# Designing a nanobody against a YjgF-like protein

The target is a YjgF-like protein from Dikarya.

Target sequence: MYVDCHPCSTRECDEALTKHQTSHRPPAYPSSHPPPTPTHPSLPPRLTTTNPPQSQAIIAGPQIFVSGQIPADNSGALIEGSIADKTKQCCENIVGILTEAGVGIDKVIKCNVFLDDMANFAEMNAVYETYFAHKPARSCVAVKQLPKGVPVEIECIAYTGEWSGARL

Starting nanobody, numbered sequentially along the chain: ELQLVESGGGLVQAGGSLTVSCAASGDVFKIVKMGWSRQAPGKERELVAEINRYGSTNYADTVKGRFTISRDNAKNTLYLQMNSLKPEDTAMYYCAALARRGRNVEDHWGQGTQVTVSG

No experiment stands behind the structures or binding outcomes described here; all are computed predictions.

## CDR3 and the surface around target I105

Trial 1: Should the V105Y variant bind the target worse than the starting design?

Prediction: Yes, far worse. Binder V105, in CDR3, rests against target T99, G102 and V103, where a helix gives way to a loop. With tyrosine there, the binder has no reliable placement. Valine probably fits close to the target backbone, in a space too tight for an aromatic ring.

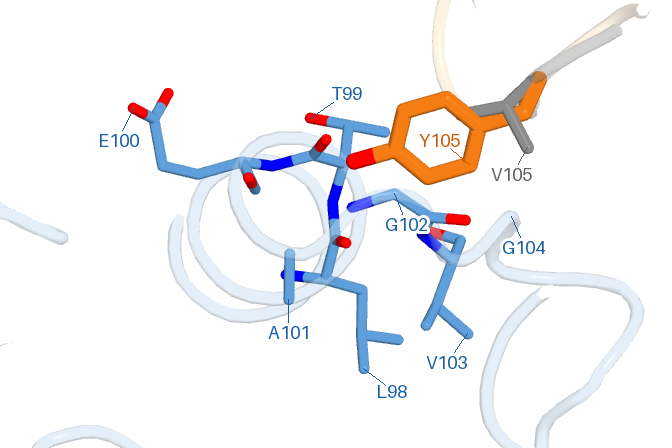
V105Y overlaid on the earlier pose near target T99, G102 and V103, with the old side chain gray, the new one orange and target residues blue. Each close-up shows one of several predicted models, with close polar atoms joined by dashes; the text goes by what most predictions agree on, which may be fewer bonds.

Trial 2: Could R103F/N104S boost binding to the target?

Prediction: No, it likely reduces binding sharply. Binder R103 lies against target V95 and Y131, pairs backbone to backbone with I105, and hydrogen-bonds to the T130 backbone. Binder N104 touches target G104 and D106 and bonds to the backbones of I105 and D106. The variant yields no trustworthy complex. Phenylalanine lacks arginine's polar tip and serine has less reach than asparagine, but their effects cannot be separated here.

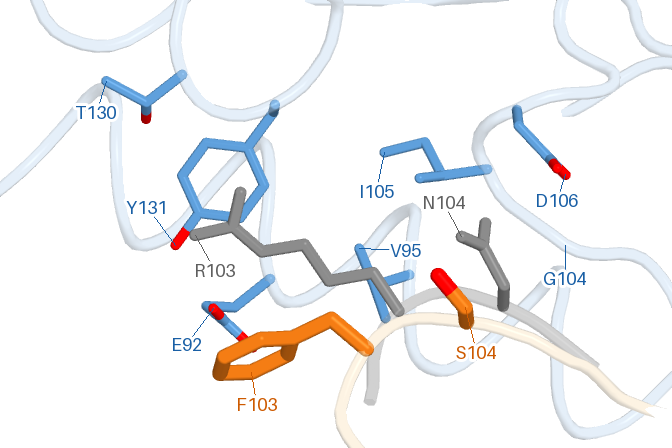
R103F/N104S overlaid on the earlier pose, with target V95, I105, D106, T130 and Y131.

Trial 3: If L98F were the only difference from the starting design, would binding remain the same?

Prediction: No, it would decrease. Binder L98, in CDR3, is one of several residues gathered around target W163. Phenylalanine is also hydrophobic, yet it leaves the binding mode uncertain. Its rigid ring may fit poorly in that crowded spot.

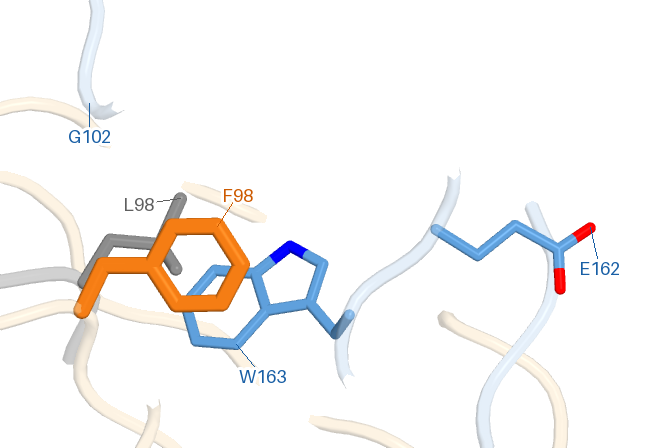
L98F beside target G102, E162 and W163.

Trial 4: What is the verdict on N104Y?

Prediction: Favorable, as binding should improve. The tyrosine gives up asparagine's hydrogen bonds to the backbones of target I105 and D106 and lies against both residues as the binder repositions. A broad ring may serve this patch better than polar bonds that must compete with water. N104Y is carried forward as the best design so far.

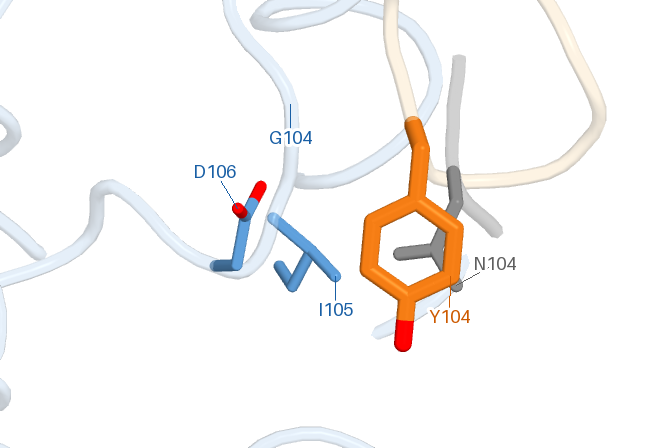
N104Y with target G104, I105 and D106.

Trial 5: What is the call on R103I: keep, cut or indifferent?

Prediction: Cut; expected binding is much worse. In the best design so far, binder R103 spans target V95, I105 and Y131 and bonds to the backbones of I105 and T130. No dependable pose emerges with isoleucine. This short, branched side chain probably cannot cover the same stretch, and it has no polar group to offer target T130.

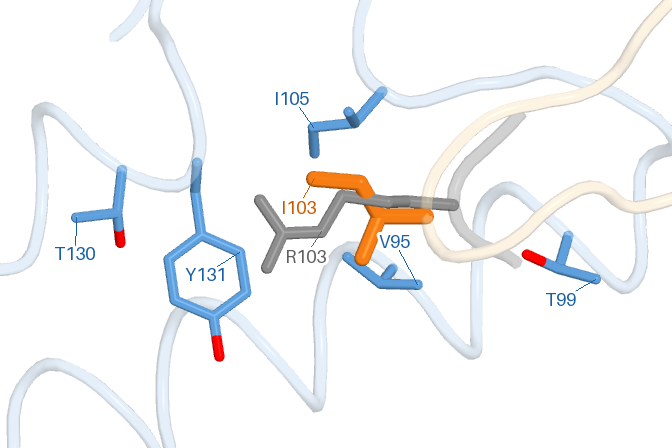
R103I among target V95, I105, T130 and Y131.

## The regions around target E100 and W163

Trial 6: How does Y54T compare with the best design so far?

Prediction: It probably binds about as well. In this design binder Y54, in CDR2, only grazes target E100. Threonine makes no lasting contact, and the pose moves. The ring seems to contribute little here, and the change is not adopted.

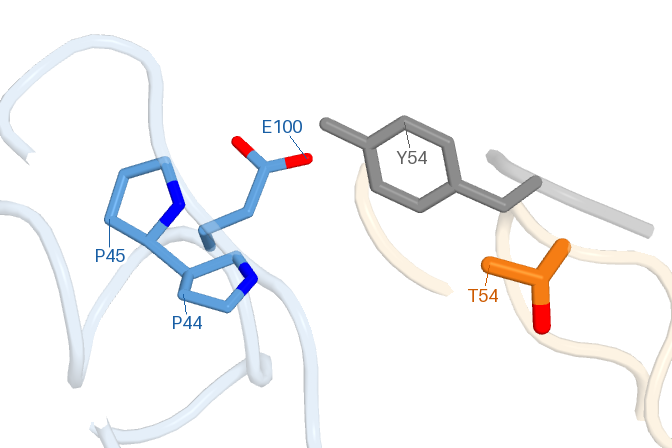
Y54T near target P44, P45 and E100.

Trial 7: Should the L98K variant bind worse than the best design so far?

Prediction: No, it should bind better. Leucine touches only target W163. Lysine keeps that contact, adds target G102, and hydrogen-bonds to the backbones of G161 and E162. As the pose adjusts, binder framework residue W109 gains a hydrogen bond to target S164. Lysine plausibly suits the site because its flexible carbon chain can lie along the tryptophan while its amino group reaches backbone oxygens. The best design so far now carries L98K/N104Y.

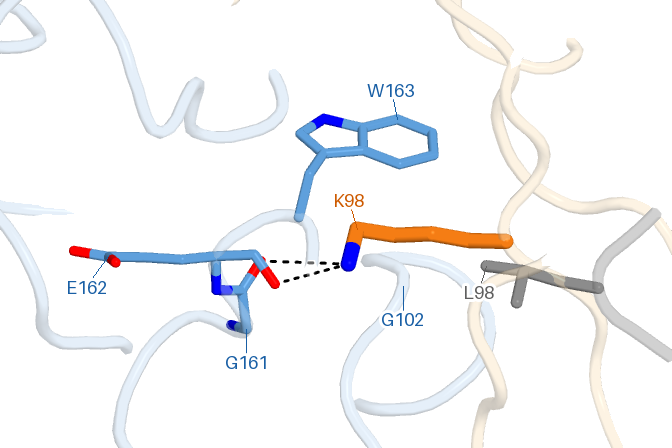
L98K with target G102, G161, E162 and W163.

Trial 8: Could V105H strengthen the binder's hold on the target?

Prediction: No, it likely weakens it greatly. Binder V105 now nestles against target T99, G102, V103 and G104, whereas the histidine variant cannot be placed with confidence. Histidine is smaller than the tyrosine tried earlier but fares similarly, which suggests that the site needs a compact, nonpolar side chain.

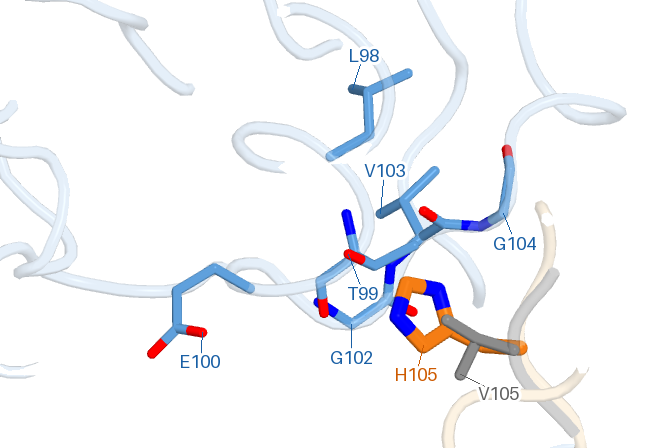
V105H overlaid on the earlier pose, with target T99, G102, V103 and G104.

Trial 9: If N58R were the only difference from the best design so far, would binding remain the same?

Prediction: Yes, roughly the same. Binder N58, in CDR2, has no stable partner on the target. The longer arginine reaches L168, the target's last residue, in a shifted pose. Chain ends are often mobile, which may be why this added contact brings no clear gain. N58 stays.

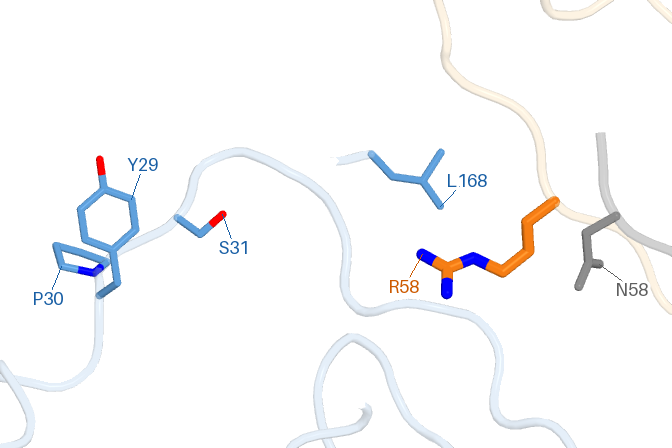
N58R near target Y29, P30, S31 and L168.

Trial 10: What is the verdict on S56A?

Prediction: Neutral, with binding essentially unchanged. Neither serine nor alanine at this CDR2 position holds a contact with the target, so the hydroxyl appears dispensable. The binder moves and its R100 gains a hydrogen bond to target T99, without evident benefit. The change is set aside.

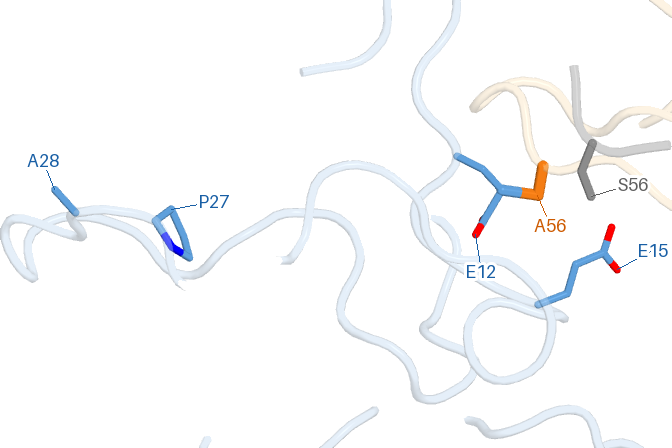
S56A with target E12, E15, P27 and A28.

## CDR3 along the target helix bearing V95 and T99

Trial 11: Keep, cut or indifferent: what is the call on A97T/R103L?

Prediction: Cut; modelled binding falls steeply. Binder position 97 just brushes target W163 with either side chain. Leucine at binder position 103 preserves the contacts with target V95, I105 and Y131 and the backbone pairing with I105, but loses the hydrogen bond to the T130 backbone. The pose also changes, breaking the bonds from binder Y54 to target E100 and from binder W109 to target S164. Together with R103I, this suggests that hydrophobic contact cannot replace arginine's polar tip, although A97T may share the blame.

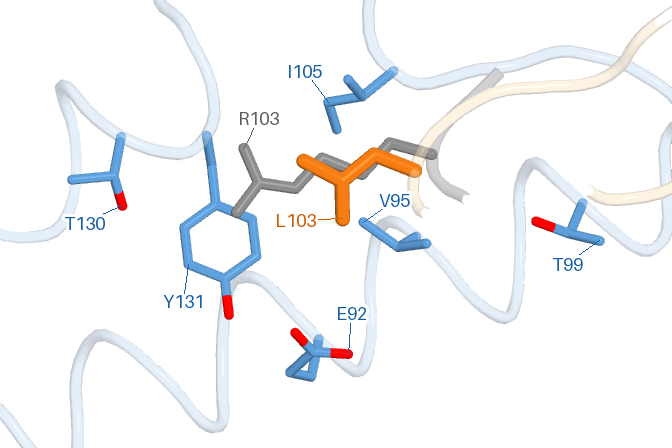
The R103L change among target V95, I105, T130 and Y131.

Trial 12: How does K98L/R100K fare against the best design so far?

Prediction: It probably binds less well. Leucine at binder position 98 still meets target W163 but loses G102 and the bonds to the G161 and E162 backbones. In the altered pose, binder W109 also loses its bond to target S164. Binder K100 keeps arginine's contact with target T99 and adds a salt bridge to E100. Since L98K helps on its own, reversing it is the likelier cause, and the new salt bridge apparently does not compensate. Neither change is kept.

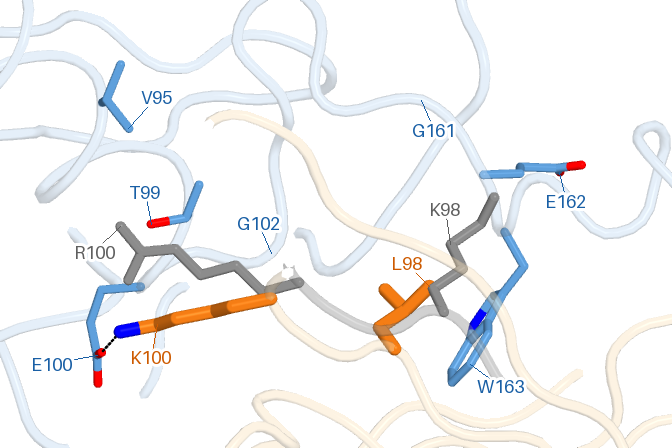
K98L/R100K with target T99, E100, G102, G161, E162 and W163.

## CDR2 and CDR3 around target E100 and G102

Trial 13: Should R53H leave binding worse than in the best design so far?

Prediction: Yes, worse by a wide margin. Binder R53, in CDR2, forms a salt bridge with E100 on a target helix. With histidine, no convincing bound arrangement appears. Histidine is shorter and mostly uncharged at neutral pH, so it probably cannot sustain that pairing. R53 stays.

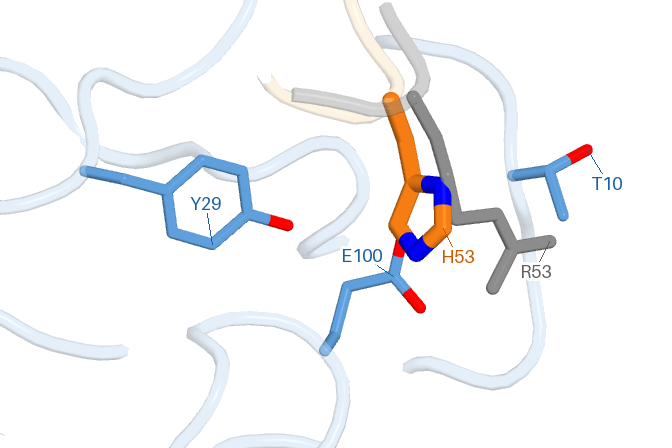
R53H overlaid on the earlier pose, with target T10, Y29 and E100.

Trial 14: Could Y54R/S56D boost binding?

Prediction: Yes, it likely does. In the L98K/N104Y design, binder Y54 lies against target P45 and E100 and hydrogen-bonds to E100. Arginine there only skims target P41 and P45, while binder D56, like the serine before it, has no consistent contact. The pose moves, and binder W109 loses a hydrogen bond to target S164. These contacts do not explain the gain, and neither change can be credited alone. Both join the best design so far.

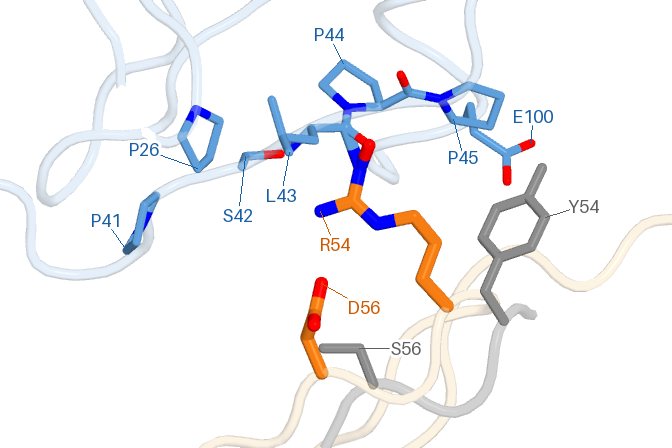
Y54R/S56D near target P41, P45 and E100.

Trial 15: With R54I as the only difference from the best design so far, would binding remain the same?

Prediction: Yes, it would stay about level. Binder R54 makes only glancing contact with target P41 and P45, and isoleucine, in a shifted pose, makes none that persists. The previous gain therefore seems not to require arginine here, though that does not prove binder D56 responsible. R54 is retained.

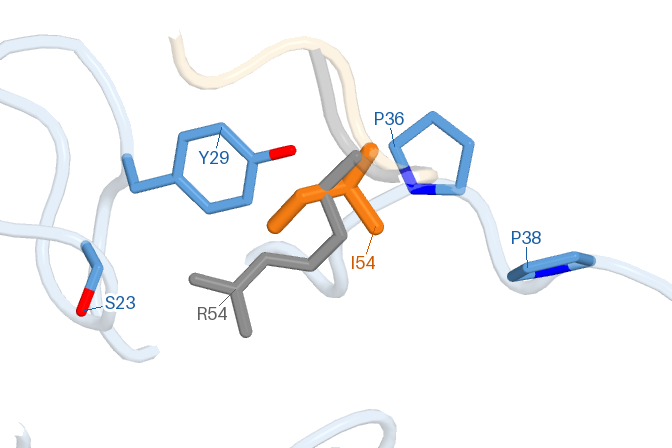
R54I, with the earlier binder overlaid on the new pose, near target Y29, P36 and P38.

Trial 16: What is the verdict on K98L alone?

Prediction: Unfavorable, with much weaker binding expected. Binder K98 now touches target G102 and W163, without its earlier backbone hydrogen bonds. Leucine keeps only the W163 contact, and binder W109 loses its bond to the target S164 backbone. Lysine's advantage may thus lie partly in bridging two target loops and supporting neighboring contacts. K98 stays.

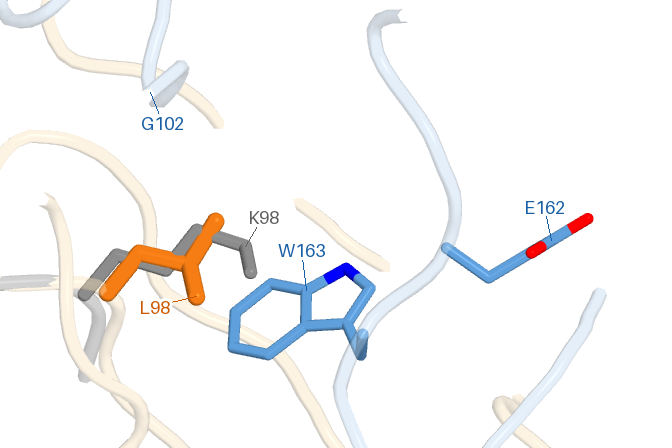
K98L beside target G102, E162 and W163.

## The whole interface

The best design overall carries Y54R/S56D/L98K/N104Y. It is predicted to bind far better than the starting nanobody, and its interface is modelled with confidence.

Final sequence: ELQLVESGGGLVQAGGSLTVSCAASGDVFKIVKMGWSRQAPGKERELVAEINRRGDTNYADTVKGRFTISRDNAKNTLYLQMNSLKPEDTAMYYCAAKARRGRYVEDHWGQGTQVTVSG

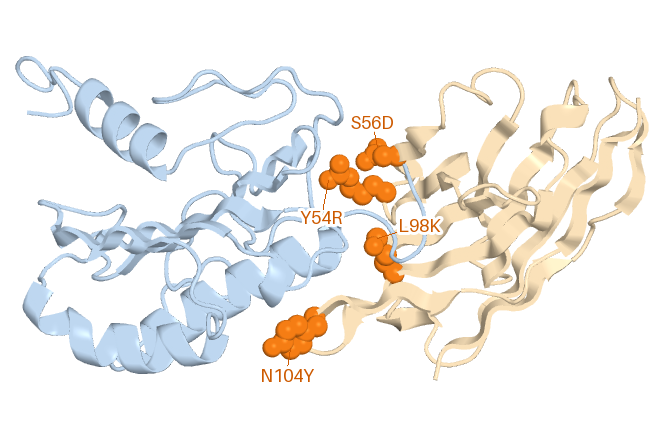
The final complex, with the target pale blue, the binder pale orange and the side chains of Y54R/S56D/L98K/N104Y as orange spheres.

What does this target want from a binder?

The predictions favor a binder that surrounds target W163. Binder K33, L47, A96, K98, D107 and W109 lie against it, E50 hydrogen-bonds to it, and D107 and W109 bond to neighboring target S164. Of these binder positions only 98 is varied, and there the long, flexible, charged lysine does better than leucine, which in turn does better than phenylalanine.

Across the target surface from V95 to D106, they favor a compact valine at binder position 105 and an aromatic tyrosine at 104. They also favor arginine at binder position 103, where it combines packing with a bond to the target T130 backbone, and at binder position 53, where it pairs with target E100.

Binder positions 54, 56 and 58 tolerate the single changes tried, and Y54R/S56D is favored as a pair for reasons that remain unclear. The predictions argue against rings at binder position 105, hydrophobic replacements for R103, histidine at 53 and a return to leucine at 98.